# Mutating a two-helix minibinder against a DUF393 protein

The binder covers a mostly helical surface of a DUF393 domain-containing protein from Pseudomonadota, where exposed hydrophobic side chains lie beside charged patches. The starting design is a 64-residue minibinder with two helices.

Target: MSKVKVYYNSACPVCDAGIKDQRRRMESCSAQVEWIDIDENPDVVKDIDAEQESVRERLHVVDQEGITKIGADAFAVLWAETPRQKWLARLVRFPVLSILSRLLYNSFAAGLYAWNRMKKRWVVDKKE

Starting binder: DEEEEELLFRAFQSAFETFLRAIADLLRSGGGGSREAIRRVLEAARRAMAAFFKLMEYIDKKEQ

Predicted starting complex, target first:
């Protein structure tokens, strides 16, 4: 059985709180989940051909089939594996709701990213 | 500290779940266009945003 891999940004305190809550909800079950904090090692994002800032803004999850899901779709993968959250996964995967969910999540994530950047919670530009 | 952040996030998550439920209920009413169903969606959205801002304010104060 393949692992689910979650790439998350612990430098964002809201994101970190959400991931801690999600990990706690998933303790009782479940699929094997590997939790990868990109703030500890930002270069791991290269394993999924992602950019550091993209992962800091939006959750990236590699599902059991090895497909990388981003944002709302990434959370749907986790919810589908969590006994009391499967209804959420079904809702956000429903065609009309999936479009709405992506729009809402992307807006929320962009605002949160801007807030975190104003607070300078991590170092961006590692060129040079 | 971390327990308070998690507690505040749970409040936001709960409000967000109520918001999603309100949207599902609005969609289930068909094209009826119930003003009350729309009002419930807007109110749930306000509660979720309030909970989110409360979490952000707590984090800002903790960092001082």
């Amino acid at each position: 059985m393949s692992k689910v891999k979650v790439y998350y940004n612990s430098a964002c305190p809201v994101c970190d709180a959400g991931i801690k809550d999600q990990r706690r909800r998933m303790e009782s079950c479940s699929a094997q989940v590997e939790w990868i904090d990109i703030d500890e090692n930002p270069d791991v994002v290269k394993d999924i051909d992602a950019e550091q800032e993209s992962v800091r803004e939006r959750l990236h999850v590699v599902d059991q089939e090895g497909i990388t899901k981003i944002g709302a779709d990434a959370f749907a993968v986790l919810w589908a594996e969590t006994p009391r959250q499967k209804w959420l996964a079904r809702l956000v995967r429903f065609p009309v709701l999936s479009i709405l969910s992506r729009l809402l999540y992307n807006s929320f994530a962009a605002g949160l990213y801007a807030w975190n950047r104003m607070k300078k919670r991590w170092v961006v530009d590692k060129k040079e | 500290d971390e327990e308070e952040e998690e507690l505040l996030f749970r409040a936001f998550q709960s409000a967000f779940e109520t918001f999603l439920r309100a949207i599902a209920d609005l969609l289930r009413s068909g094209g009826g266009g119930s003003r009350e169903a729309i009002r419930r969606v807007l109110e749930a959205a306000r509660r979720a945003m309030a909970a989110f801002f409360k979490l952000m304010e707590y984090i800002d104060k903790k960092e001082q």

All structures here are computed, and every statement about binding is a prediction from a modeled interface, not a measurement. Mutations are always in the binder, and each variant is built on and compared with the running best.

## F12R/F52E

F12 on helix 1 rests against target F108, while F52 on helix 2 touches target F108 and L112. Predicted binding is weaker, and the variant has no reliable docked structure. Putting two charges against a hydrophobic patch is the likely problem, though their effects can't be separated.

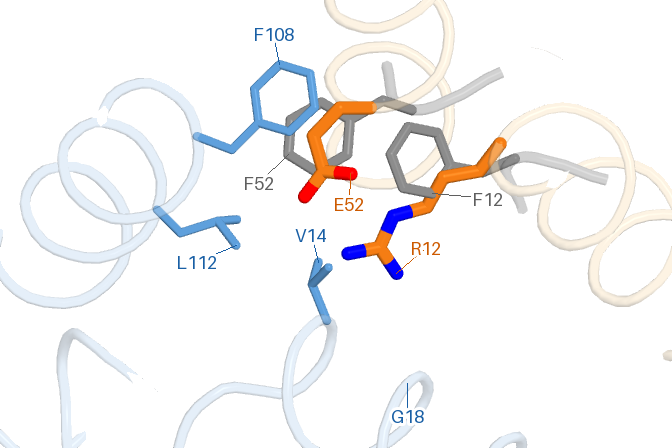
F12R/F52E near target V14, G18, F108 and L112, with old side chains in gray, new ones in orange and target residues in blue. Dashes in these pictures mark polar contacts in a single prediction; the discussion ignores those that don't recur across predictions.

## F9W

F9 on helix 1 lies over target A17, G18 and D21. Predicted affinity rises with tryptophan, and this becomes the running best. W9 keeps those contacts and also reaches target V14. Alanine and glycine leave room on a helix surface, which the larger ring probably covers more fully.

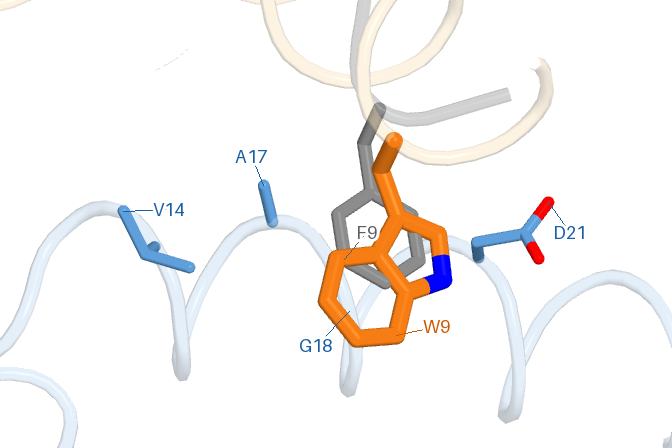
F9W with target V14, A17, G18 and D21.

## F12W/E17Q/F19M/D60Q

F12 grazes target F108, E17 lies against target W87 and L88, and F19 meets target L104. D60 touches target W115 and forms a salt bridge with K119. The result is a large predicted loss, with no dependable binding geometry. Removing two acidic groups or reshaping two hydrophobic contacts could each contribute.

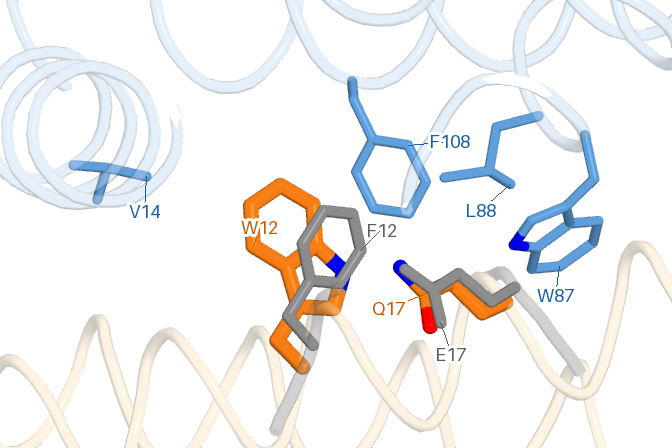
E17Q and F12W with target V14, W87, L88 and F108.

## F19W/L27K/L55P/D60Q

Binder F19, L27 and L55 contact target L104, L97 and V14 respectively, and D60 pairs with target K119. Predicted affinity falls sharply, and the binder can't be placed with confidence. Proline tends to break a helix and lysine suits a leucine neighbor poorly, so there are several suspects.

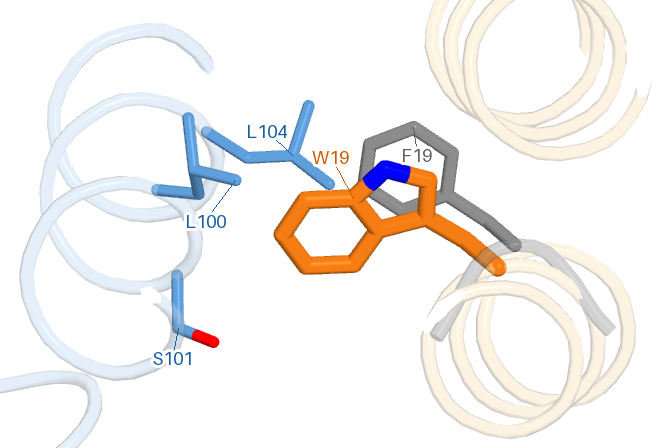
F19W with target L100, S101 and L104.

## W9Y/E17R

W9 spans target V14, A17, G18 and D21, while E17 sits against target W87 and L88. This pair is predicted to destabilize the complex severely, leaving its geometry uncertain. Tyrosine offers less ring surface and arginine reverses a charge, either of which might be responsible.

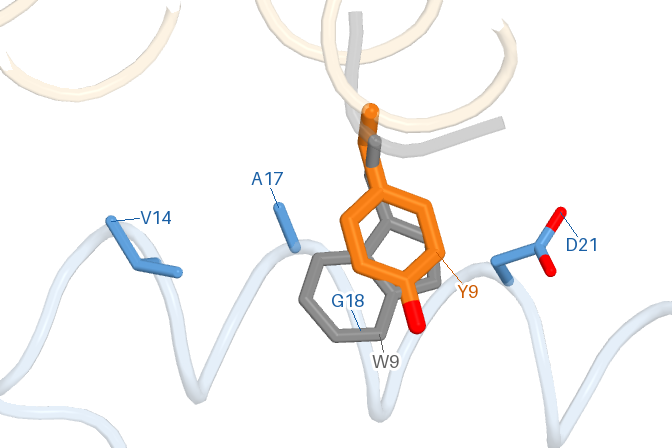
W9Y with target V14, A17, G18 and D21.

## E6M

E6 on helix 1 touches target K20 and forms a salt bridge with target R24. Predicted binding is essentially unchanged, so E6 stays. Methionine lies along target K20, D21 and R24, where its nonpolar contact may offset the lost charge pair.

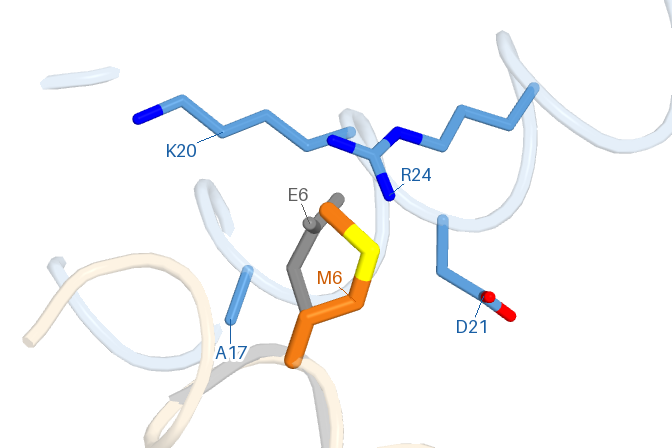
E6M with target A17, K20, D21 and R24.

## E17Y

E17, on helix 1, contacts target W87 and L88. Tyrosine brings a large predicted loss and no trustworthy model of the complex. An aromatic ring might seem a natural partner for those residues, so the old contacts don't explain this. Its bulk or the missing negative charge may matter.

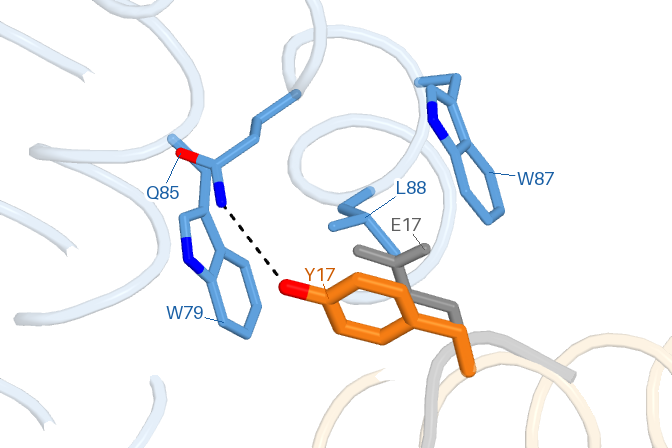
E17Y with target W79, Q85, W87 and L88.

## E6N

Asparagine replaces the glutamate that touches target K20 and pairs with target R24. Predicted affinity holds about level, and the mutation is not kept. N6 only brushes target D21, and binder W9 loses its contact with target V14. Together with E6M, this suggests that the R24 salt bridge is dispensable.

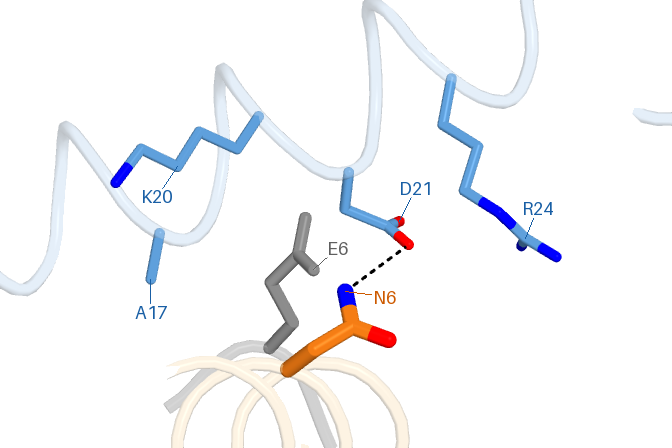
E6N with target A17, K20, D21 and R24.

## E2W/E5W/W9V/R10Y

On helix 1, E2 and E5 lightly touch target K20 and A17 respectively. W9 covers the patch around target G18, and R10 forms a salt bridge with target D21. Predicted binding is much weaker, with no credible docking. Losing both the broad ring and the salt bridge plausibly hurts, although the two added tryptophans can't be excluded.

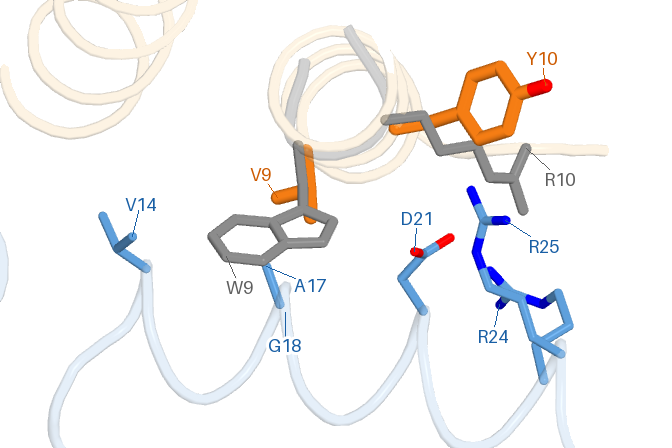
W9V and R10Y with target V14, A17, G18, D21, R24 and R25.

## E63Y

E63, at the end of helix 2, forms a salt bridge with target R121. Predicted affinity drops steeply, and the binding mode is no longer well defined. Tyrosine cannot supply the negative charge, so this single mutation suggests that the pairing matters, though ring bulk could also contribute.

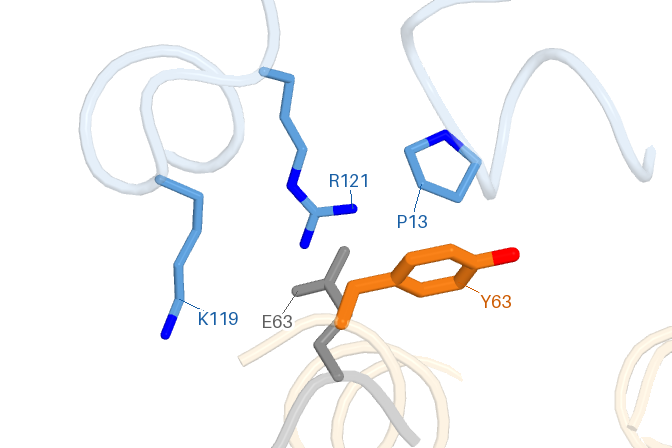
E63Y with target P13, K119 and R121.

## Q13M/E63D

Q13 on helix 1 makes glancing contact with target R25, W79, Q85 and L88, and E63 pairs with target R121. The combination gives a predicted gain and becomes the running best. M13 keeps those light contacts and adds target D21, while D63 preserves the salt bridge. Methionine may suit the nonpolar neighbors better, but neither mutation is tested alone.

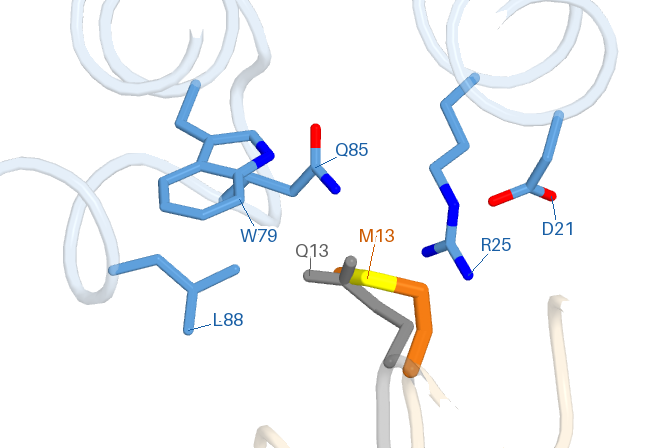
Q13M with target D21, R25, W79, Q85 and L88.

## A24S

A24 on helix 1 just reaches target L91. Serine makes no appreciable difference to predicted binding, so alanine stays. S24 sits more fully against L91, but a hydroxyl probably gains little from a leucine.

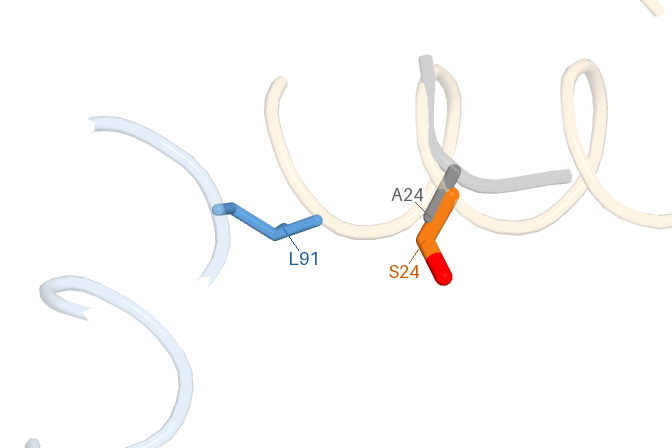
A24S with target L91.

## E17R/L20I/A24S/L55I

Binder E17 contacts target W87 and L88, and binder L20 also meets W87. A24 grazes target L91, and L55 rests on target V14. The set is predicted to destabilize the complex greatly, and no reliable arrangement emerges. A24S is neutral alone, which points toward the charge reversal or the two isoleucines, whose branching near the backbone can disturb helical packing.

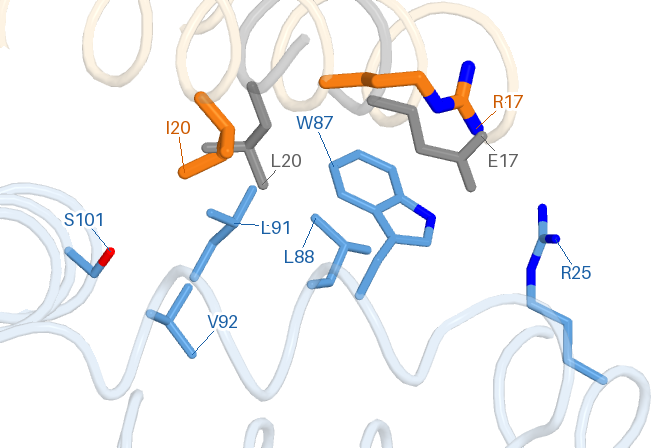
L20I and E17R with target R25, W87, L88, L91, V92 and S101.

## E5K/T18A

On helix 1, E5 skims target A17, and T18 has no consistent target contact. Predicted affinity falls. K5 lightly touches target P13 and A17, and binder A18 stays out of contact. Elsewhere, binder E6 loses its contact with target D21, and R10 loses its salt bridge to the same residue. A small shift of the helix could account for that.

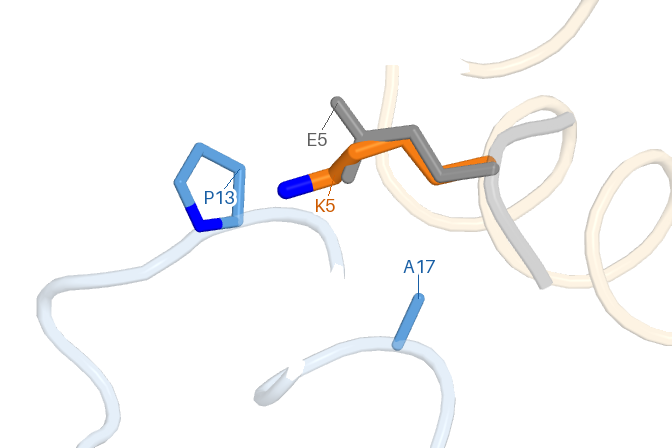
E5K with target P13 and A17.

## L55D

L55 on helix 2 sits against target V14. With aspartate, predicted binding is far weaker and the binder's placement becomes uncertain. A short, charged side chain likely gives up hydrophobic contact and is costly to shield from water beside a valine.

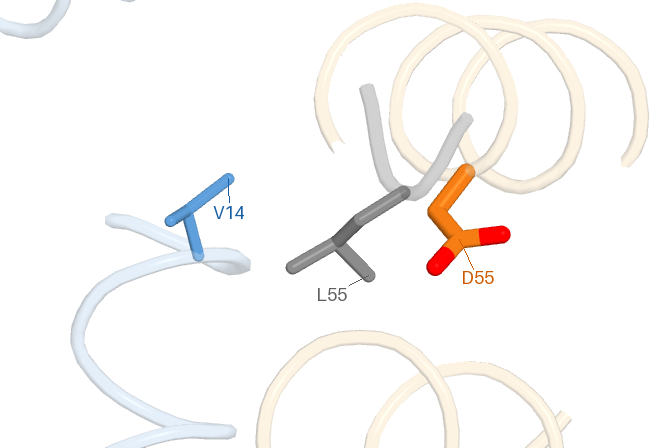
L55D laid onto the earlier design's pose, with target V14.

## E6M/L20M/A45L/L55F

E6 now touches target K20, D21 and R24, pairing with R24 but sitting near the like charge of D21. Binder L20 meets target W87, L55 meets target V14, and A45 on helix 2 has no steady target contact. Together, the mutations are predicted to stabilize the complex, and all four are kept.

Binder M20 reaches target W87, L88 and L91, F55 covers target V14 and A17, and M6 touches target A17 and D21. L45 remains off the interface. Binder E17 and D63 gain salt bridges to target R25 and K119 respectively, and M56 picks up target V14. Three contacts disappear: binder E17 with target L88, I59 with V14, and D60 with W115.

Broader hydrophobic coverage at positions 20 and 55 is a plausible reason, since E6M alone was neutral earlier, but no single mutation can be credited.

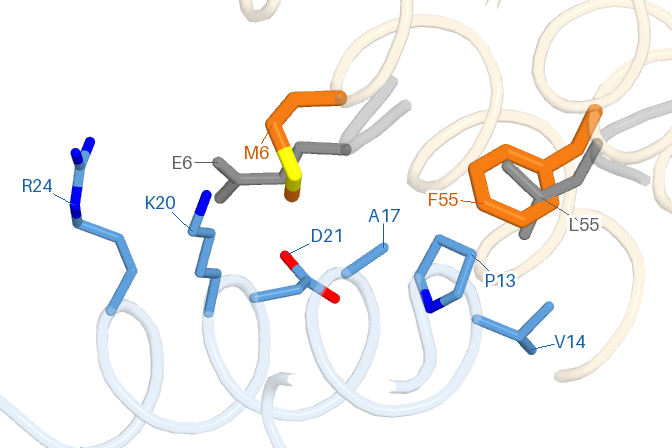
E6M and L55F with target P13, V14, A17, K20, D21 and R24.

## The final design

That last variant is the overall best, carrying E6M/F9W/Q13M/L20M/A45L/L55F/E63D. Its interface is confidently modeled, and its predicted binding is much stronger than that of the starting design.

Final binder: DEEEEMLLWRAFMSAFETFMRAIADLLRSGGGGSREAIRRVLEALRRAMAAFFKFMEYIDKKDQ

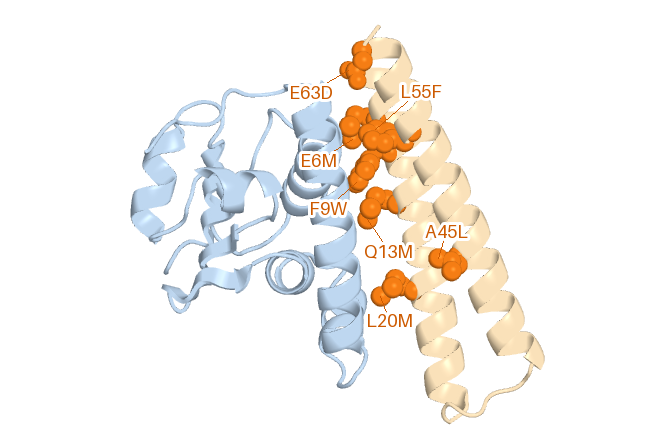
The final complex, with the target in pale blue, the binder in pale orange and side chains that differ from the start as orange spheres.

## What this target wants

The predictions favor broad hydrophobic side chains over target V14, A17 and G18. Tryptophan at binder position 9 has the clearest support, with phenylalanine at 55 beside it. Binder F52, M56 and I59 extend the nonpolar face across target P13, F108 and W115. Along helix 1, binder F16, M20, I23, A24 and L27 cover the patch formed by target W79, W87, L88, L91, F94 and L97.

They also favor an acid at binder position 63 for target K119 and R121, arginine at 10 for target D21, and glutamate at 17 near target R25 and W87. Every variant that replaces E17 shows a large predicted loss, although only E17Y isolates that position. Position 6 is tolerant, and position 24 accepts alanine or serine.

The clearest things to avoid are aspartate at binder position 55 and tyrosine at 17 or 63. On the weaker evidence of combined mutations, the predictions also disfavor charges facing target F108, a smaller side chain at 9, and proline within helix 2.